# Substitutions in an antibody Fv against an Actinomycetes carrier domain

The target is a carrier domain-containing protein from Actinomycetes.

Target sequence: MITETAFIQIVRDELALPLAETDLENDFDKVVSWDSLHLLRLIAAVEKETGKRVSVGKLLSERSLRGIYTLLAA

Starting Fv, with heavy (HC) and light (LC) chains each numbered sequentially: VH: EVKLVESGGGLVQPGGSLRLSCATSGFTFSNSIMAWVRQPPGKALEWLAFILDTGVDVTTDYSASVKGRFTISRDNSQSILYLQMNTLRAEDSATYYCARFNLRKSAFDYWGQGTLVTVSA VL: QVLMTQTPLSLPVSLGDQASISCRSSQSVRAGRGFDALEWYLQKPGQSPKLLIYKTSNRFSGVPDRFSGSGSGTDFTLKISRVEAEDLGVYYCFQIQGDPATFGGGTKLEIK

Backbone model:
């Protein structure tokens, strides 16, 4: 399963976002420049890393990076 | 100005097939999360499918009512969303809407005008 | 399945009245720990649905301030402080937190 550390590294590397660990809890509205392209690239990077596909409906309901990580680590 | 325009609806017999199109303009389609939602006459709205393009792969999700029979797809070069409907049944009779999902709002912020599909013998 | 129960099914009003529409979910529609992901749509006669309220209480662009949304967890309310003719139609609540995404059954706002 993907670790929190690996997830954070994927976000930093693939999305070019300046993340602090506390940003995991923030609503996406508070994450600078977060948009549909970031979600799409995050999904692609995690699917590549883990080999798993996740329900789009579940991904679209998450409003924080913590929520996305929890969904993907399950 | 965001515009979504469905087409391809009509009368079809049970067991038949139909392909719906949704022509889009006024936004960057390739970056957008798109969906189909239907409404049987006089009944509530029912979500059918999501599609998103990760740049590497296309990810889709379907309601149980249509999984295996309907296929959502997109042509990013033409900015068109599609719904291929196979093995149609009477209960598939509805107005079919395409809609854009806004990630920041977690909501469908723009809808087309709909196209009517009638499945009858 | 998350069931979205709307009451009343029909709400006859006079213009200028306050209207209150309820949406109750069978499970929490809380998105993580941040907010409740509950949306309201209005479908006017002969038209497609249009977004009215997102994330429980936020009005979409162009929506008059006589519309307000509230609630949390499983109980949500849409209020219209002074109903106008353009407000007539069917109101739907919607959630995406539960898989599958579901709409409520609708509430028809109509003139008495």
């Amino acid at each position: 399963m993907i670790t929190e550390t690996a997830f954070i590294q994927i976000v930093r590397d693939e999305l070019a976002l300046p993340l602090a660990e506390t940003d995991l809890e923030n609503d996406f509205d508070k994450v600078v420049s977060w948009d549909s392209l970031h979600l799409l690239r995050l999904i692609a990077a995690v699917e590549k890393e883990t080999g798993k596909r996740v329900s789009v409906g579940k991904l679209l309901s998450e409003r924080s990076l913590r929520g996305i990580y929890t969904l993907l680590a399950a | 100005e965001v515009k979504l325009v469905e087409s391809g609806g009509g009368l079809v017999q049970p067991g038949g097939s139909l392909r719906l199109s949704c022509a889009t303009s006024g936004f960057t389609f390739s970056n957008s999360i798109m969906a189909w939602v239907r409404q049987p006459p006089g009944k509530a709205l029912e979500w059918l499918a999501f599609i998103l393009d990760t740049g590497v792969d296309v990810t889709t999700d379907y309601s149980a009512s249509v999984k295996g029979r309907f296929t959502i797809s997109r042509d990013n070069s033409q900015s068109i969303l599609y719904l291929q409907m196979n093995t149609l049944r009477a209960e598939d009779s509805a107005t079919y809407y395409c809609a854009r999902f806004n990630l920041r709002k977690s909501a469908f912020d723009y809808w087309g005008q709909g196209t009517l599909v009638t499945v009858s013998a | 399945q998350v069931l979205m129960t709307q009451t009343p099914l029909s709400l006859p009003v006079s213009l200028g009245d306050q209207a209150s529409i309820s949406c109750r979910s069978s499970q929490s529609v809380r998105a993580g720990r941040g907010f409740d992901a509950l949306e309201w749509y209005l479908q006017k006669p002969g038209q497609s649905p249009k977004l009215l309220i997102y994330k429980t209480s936020n009005r979409f662009s162009g929506v008059p301030d006589r519309f307000s949304g509230s609630g949390s967890g499983t109980d949500f309310t849409l209020k219209i402080s002074r109903v106008e003719a353009e407000d007539l139609g069917v109101y739907y609540c919607f959630q995406i937190q539960g898989d599958p995404a579901t709409f409520g059954g609708g509430t028809k706002l109509e003139i008495k």

All structures and changes in binding described here are computed predictions, not measurements.

## 1. HC 50 and 103, LC 31

Predicted affinity is compromised by HC p.Phe50His/HC p.Leu103Phe/LC p.Ala31Thr. Neither this mutant nor the starting Fv can be placed reliably on the target, so contacts offer no explanation. The starting Fv remains the template, the best design so far.

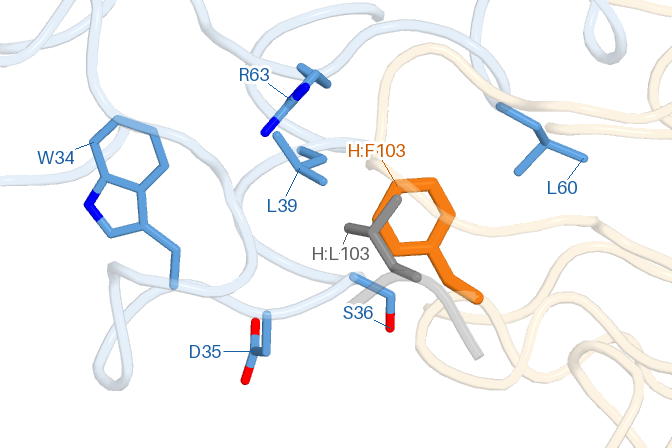
HC p.Leu103Phe near target Trp34, Leu39 and Leu60, with the old side chain gray, the new one orange and target residues blue. Dashes in these pictures mark polar contacts in a single prediction; the text goes by what most predictions agree on, which may be fewer bonds.

## 2. HC 58, 101 and 106

Under HC p.Val58Thr/p.Phe101Tyr/p.Ser106Asp, modelled binding is impaired. All three substitutions add polarity to CDR-H2 or CDR-H3, but the binding mode remains undefined.

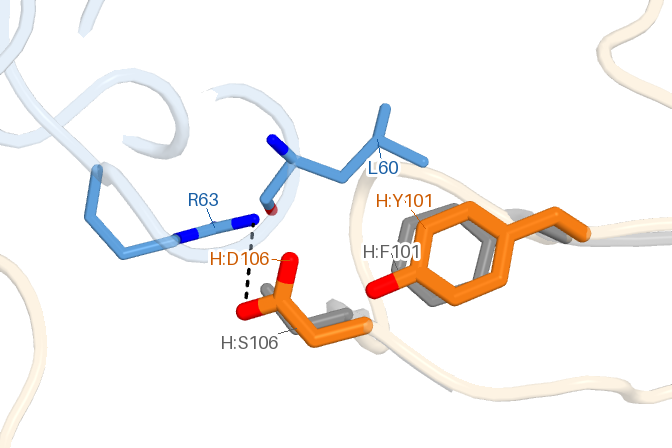
HC p.Phe101Tyr/p.Ser106Asp with target Leu60 and Arg63.

## 3. HC 101 and 103, LC 35

The HC p.Phe101Asp/HC p.Leu103Glu/LC p.Phe35Tyr mutant's predicted affinity decreases. Two hydrophobic CDR-H3 residues become acidic, with no dependable structure to show the consequences.

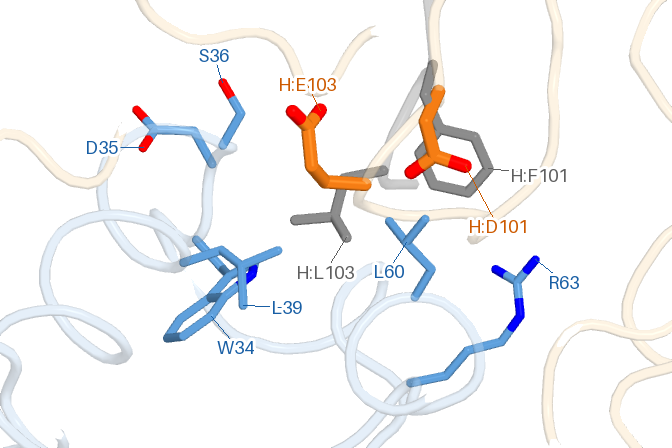
HC p.Phe101Asp/p.Leu103Glu with target Asp35, Leu39 and Leu60.

## 4. HC 104

HC p.Arg104Gly is expected to make the binder inferior to the template. CDR-H3 loses a long, positive side chain and probably gains flexibility, although its contacts remain unresolved.

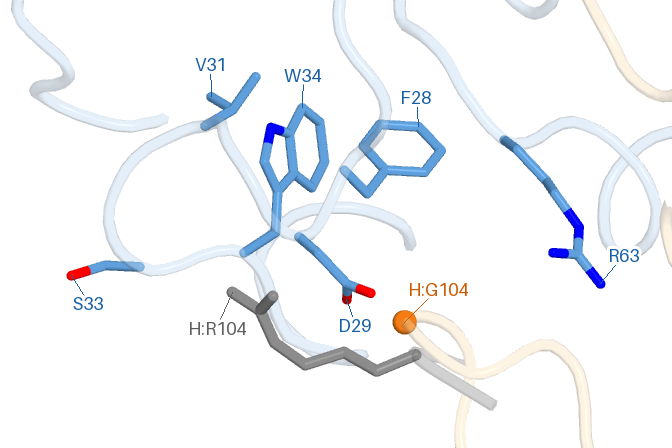
HC p.Arg104Gly with target Phe28, Asp29 and Trp34.

## 5. HC 103

Predicted affinity is improved by HC p.Leu103Phe alone. The Fv now adopts a credible binding mode, in which this CDR-H3 residue rests against target Phe28 and Leu39 while its backbone hydrogen-bonds to target Arg63. The larger aromatic side chain probably fills this hydrophobic patch better, implying that the accompanying substitutions cause the decline in mutant 1. This mutant becomes the template.

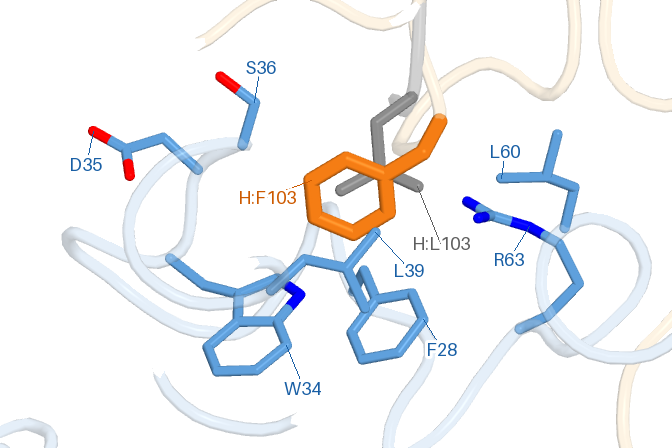
HC p.Leu103Phe with target Phe28, Leu39 and Arg63.

## 6. HC 31 and 101, LC 32

Under HC p.Asn31Arg/HC p.Phe101Trp/LC p.Gly32Gln, modelled binding is preserved. HC Arg31 keeps the backbone hydrogen bond to target Ser36 and the contact with target Leu37. HC Trp101 meets target Leu60 as phenylalanine does, and LC position 32 still has no stable partner. The added bulk finds nothing new, and the template stands.

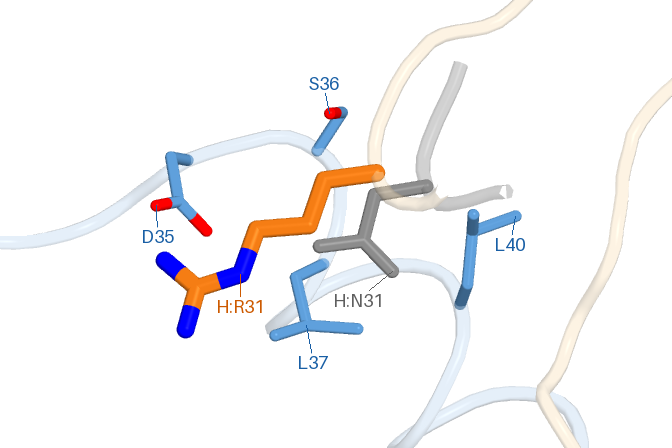
HC p.Asn31Arg with target Ser36 and Leu37.

## 7. HC 57, 101 and 104

The HC p.Asp57Ser/p.Phe101Lys/p.Arg104Lys mutant's predicted affinity increases. In CDR-H2, position 57 exchanges a salt bridge with target Arg53 for a hydrogen bond to target Glu47. HC Lys101 retains the contact with target Leu60, presumably through its aliphatic stem. HC Lys104 gives up arginine's salt bridge with target Asp29 and hydrogen-bonds to the target backbone at Val31 and Trp34.

Elsewhere, HC Asp61 and Ser106 gain hydrogen bonds to the target backbone at Val56 and Leu60, respectively. No single substitution can be credited, and all three are carried forward.

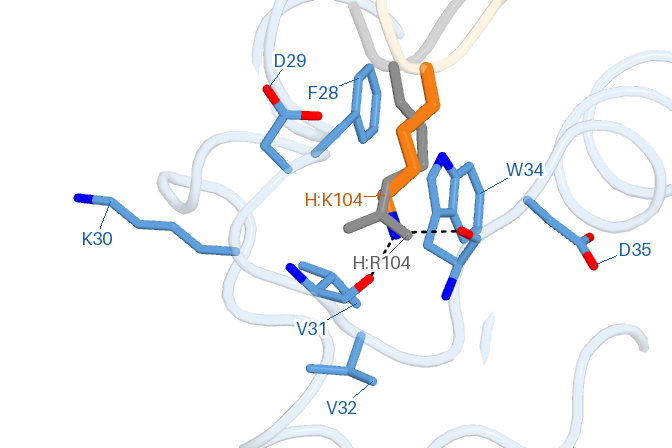
HC p.Arg104Lys with target Asp29, Val31 and Trp34.

## 8. HC 53

HC p.Asp53Ser is expected to make the binder far inferior to the template. The aspartate only grazes target Leu40, yet its replacement leaves the complex without a reliable arrangement. Contacts do not explain this, though a role in shaping CDR-H2 is possible.

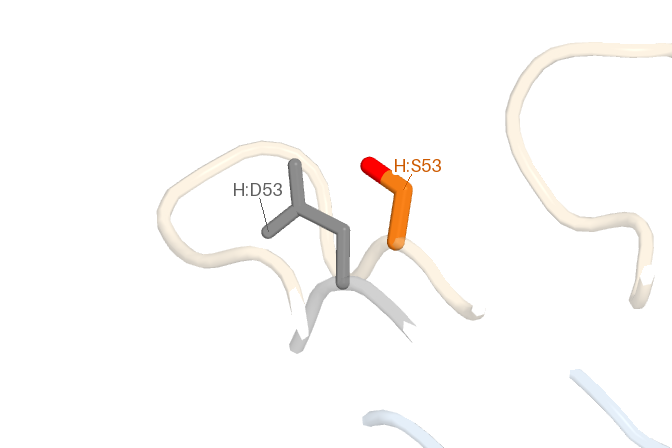
HC p.Asp53Ser, with no target residue near enough to be drawn.

## 9. HC 31 and 56, LC 37

Predicted affinity is greatly improved by HC p.Asn31Leu/HC p.Val56Asn/LC p.Ala37Leu. In CDR-H1, position 31 shifts its contact from target Leu40 to target Leu37. Where HC Val56 simply lies against target Ala44, asparagine hydrogen-bonds to that residue's backbone and to target Glu47, and touches target Lys48. LC Leu37 in CDR-L1 reaches target Ser61 and Arg63, whereas alanine has no lasting contact.

HC Ile33 also gains contact with target Leu40, and the HC Phe103 backbone bonds to target Ser36. Better polar pairing and longer reach may both contribute. The three substitutions enter the template together.

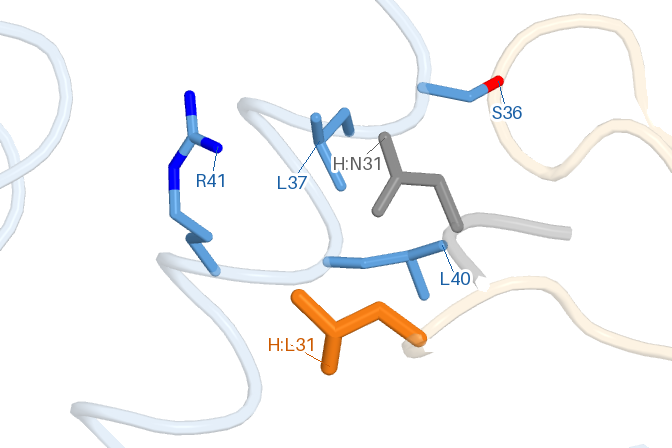
HC p.Asn31Leu with target Leu37 and Leu40.

## 10. HC 50 and 58, LC 37

Under HC p.Phe50Leu/HC p.Val58Pro/LC p.Leu37Ile, modelled binding is severely impaired. HC Leu50 and LC Ile37 keep the same partners, and HC Pro58 gains a backbone hydrogen bond to target Arg53. However, the bonds from HC Asn56 to target Ala44 and from HC Ser57 to target Glu47 disappear, perhaps because proline distorts CDR-H2.

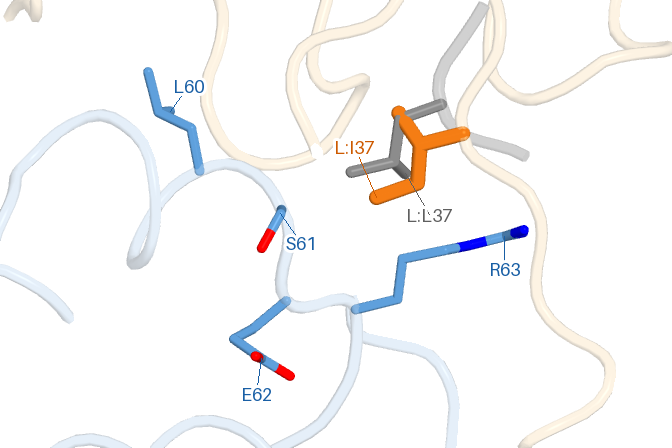
LC p.Leu37Ile with target Ser61 and Arg63.

## 11. HC 50 and 56, LC 55

The HC p.Phe50Trp/HC p.Asn56Arg/LC p.Lys55Arg mutant's predicted affinity decreases. HC Trp50 adds a contact with target Gly57, but HC Arg56 lies along the target helix without asparagine's hydrogen bonds. In CDR-L2, Arg55 keeps the salt bridge to target Asp29 and loses that to target Asp27. Extra packing seems not to repay the lost polar interactions.

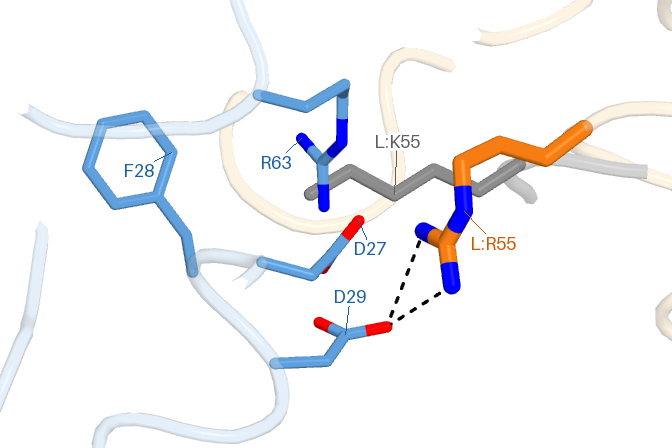
LC p.Lys55Arg with target Asp27, Asp29 and Arg63.

## 12. HC 102

HC p.Asn102Arg is expected to leave binding far weaker than the template's. Asparagine only brushes target Ser36 and Leu60, and arginine only the latter. The cost appears indirect, since neighbouring HC Phe103 loses its backbone bond to target Ser36, as though the larger residue displaces the loop.

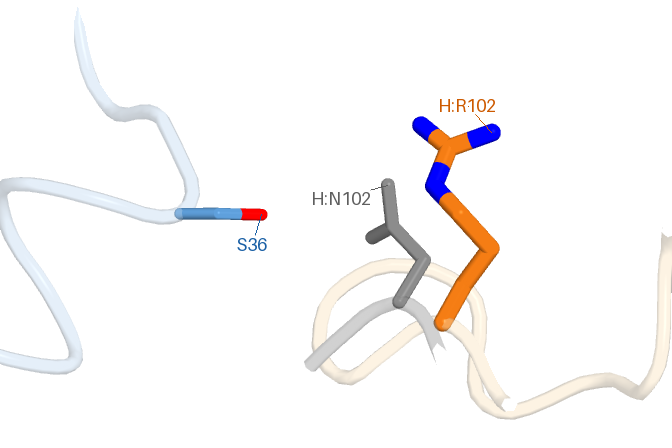
HC p.Asn102Arg with target Ser36.

## 13. HC 105

Predicted affinity is severely compromised by HC p.Lys105Trp. Lysine has marginal contact with target Asp29, and tryptophan finds no consistent partner. HC Phe103 loses its interactions with target Ser36 and Leu40, suggesting a disturbed CDR-H3. Removing a positive charge near an aspartate may also matter.

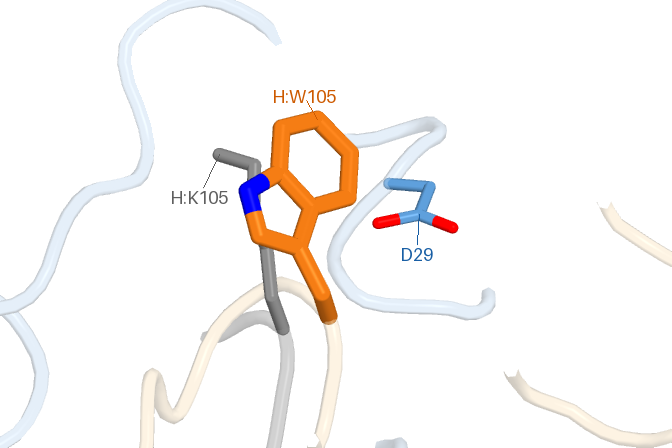
HC p.Lys105Trp with target Asp29.

## 14. HC 31, 56 and 104

Under HC p.Leu31Met/p.Asn56Met/p.Lys104Ile, modelled binding is impaired. HC Met31 touches target Leu40 as well as target Leu37. However, HC Met56 lacks the hydrogen bonds to target Ala44 and Glu47, and HC Ile104 lacks those to target Val31 and Trp34. Nonpolar contact appears a poor replacement for these bonds.

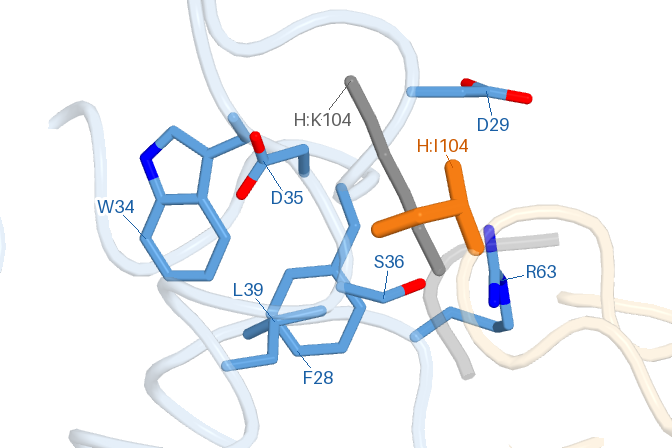
HC p.Lys104Ile with target Phe28, Asp29 and Trp34.

## 15. HC 50, 57 and 103

The HC p.Phe50Leu/p.Ser57Glu/p.Phe103Pro mutant's predicted affinity falls sharply, and its placement becomes uncertain. In the template, HC Phe103 sits among target Phe28, Leu39, Leu40, Ile43, Leu59, Leu60 and Ile68, a pocket that proline is unlikely to fill. HC Glu57 may also repel target Glu47, but the effects cannot be separated.

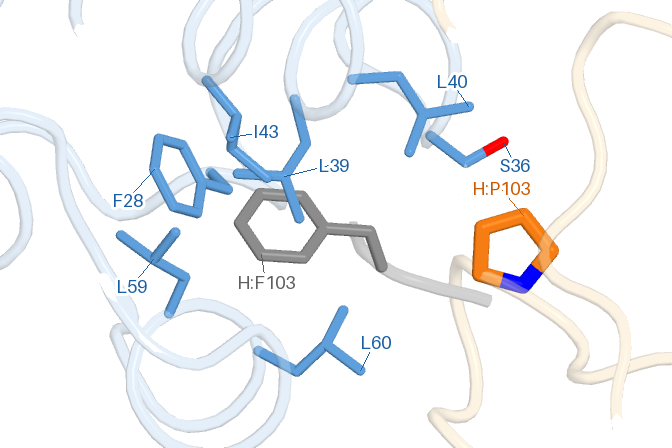
HC p.Phe103Pro with target Phe28, Leu39, Ile43 and Leu60.

## 16. HC 59

HC p.Thr59Val is expected to make the binder far inferior to the template. Both residues lie against target Ser55 and Val56, so direct contacts do not explain the loss. Exchanging a hydroxyl for a methyl group may shift CDR-H2, consistent with HC Thr54 parting from target Ala44.

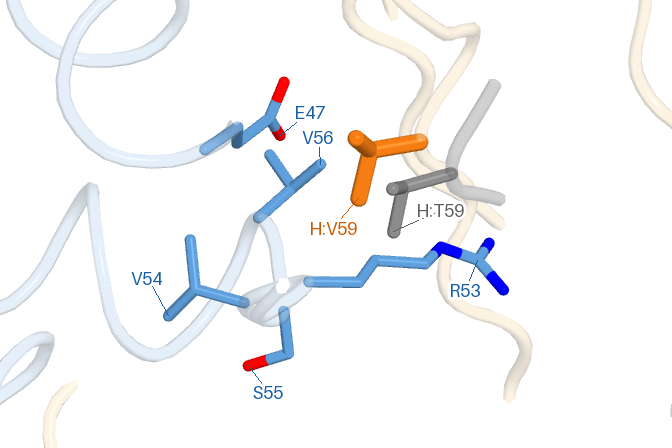
HC p.Thr59Val with target Ser55 and Val56.

## 17. HC 104, LC 37 and 55

Predicted affinity is heavily compromised by HC p.Lys104Phe/LC p.Leu37Asp/LC p.Lys55Asn. HC Phe104 retains much of lysine's packing but not its bonds to the target backbone at Val31 and Trp34. LC Asp37 loses contact with target Arg63, and LC Asn55 replaces two salt bridges with a hydrogen bond to target Asp27. Each change plausibly contributes.

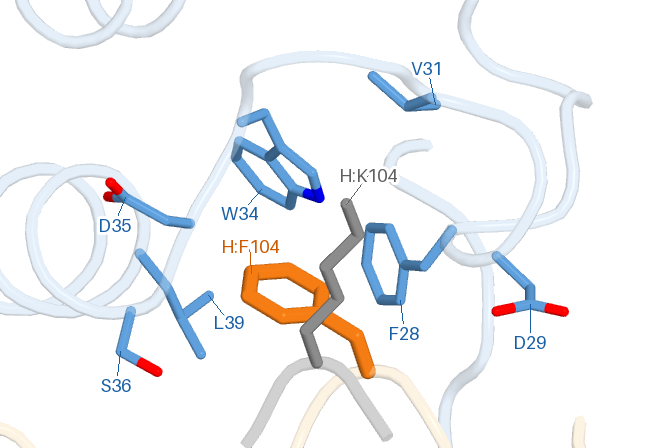
HC p.Lys104Phe with target Phe28, Val31 and Trp34.

## 18. HC 56 and 104, LC 54

Under HC p.Asn56Met/HC p.Lys104Arg/LC p.Tyr54Phe, modelled binding is greatly impaired. HC Met56 again forfeits asparagine's hydrogen bonds, and framework residue LC Phe54 loses tyrosine's contact with target Asp29. HC Arg104 forms a salt bridge with that aspartate and bonds to the target backbone, but lacks lysine's broad packing. Positive charge alone may therefore be insufficient, although the other substitutions confound the comparison.

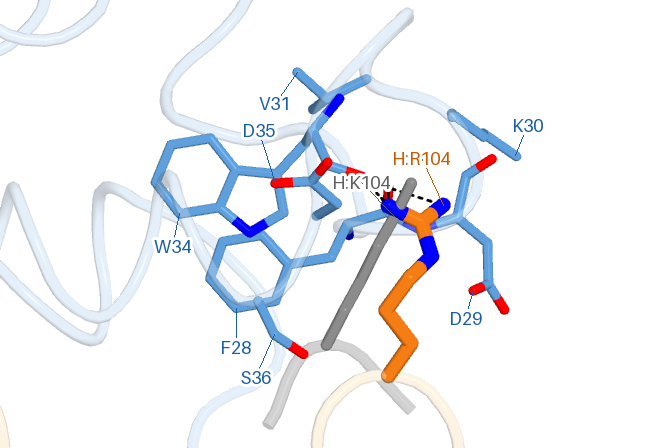
HC p.Lys104Arg with target Phe28, Asp29 and Trp34.

## What the predictions favor

The best design is mutant 9, predicted to bind far better than the starting Fv, with moderate confidence in its modelled interface. It carries HC p.Asn31Leu/p.Val56Asn/p.Asp57Ser/p.Phe101Lys/p.Leu103Phe/p.Arg104Lys and LC p.Ala37Leu.

Final sequence: VH: EVKLVESGGGLVQPGGSLRLSCATSGFTFSLSIMAWVRQPPGKALEWLAFILDTGNSVTTDYSASVKGRFTISRDNSQSILYLQMNTLRAEDSATYYCARKNFKKSAFDYWGQGTLVTVSA VL: QVLMTQTPLSLPVSLGDQASISCRSSQSVRAGRGFDLLEWYLQKPGQSPKLLIYKTSNRFSGVPDRFSGSGSGTDFTLKISRVEAEDLGVYYCFQIQGDPATFGGGTKLEIK

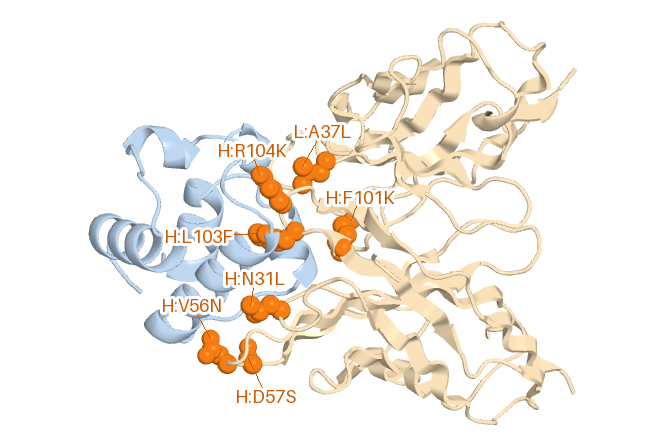
The final complex, with the target pale blue, the binder pale orange and side chains that differ from the start as orange spheres.

The predictions favor an interface centred on CDR-H3. Phenylalanine at HC 103, the only substitution shown to help by itself, occupies the target's hydrophobic pocket. Lysine at HC 104 combines packing with hydrogen bonds to the backbone of a target loop.

Around this core, hydrophobic HC Leu31, Ile33 and Phe50 cover target Leu37, Leu40, Val56 and Leu60. Small, neutral, polar side chains at HC 54, 56 and 57 suit target Glu47. LC Leu37 reaches target Ser61 and Arg63, while LC Asp36 pairs with target Arg63 and LC Lys55 with target Asp27 and Asp29.

Mutants that trade the hydrogen bonds at HC 56 or 104 for packing fare worse, though always alongside other substitutions. The predictions also disfavor bulkier residues at HC 102 and 105, and even the modest changes HC p.Asp53Ser and p.Thr59Val. Having little or unchanged contact with this target does not make a position safe to alter.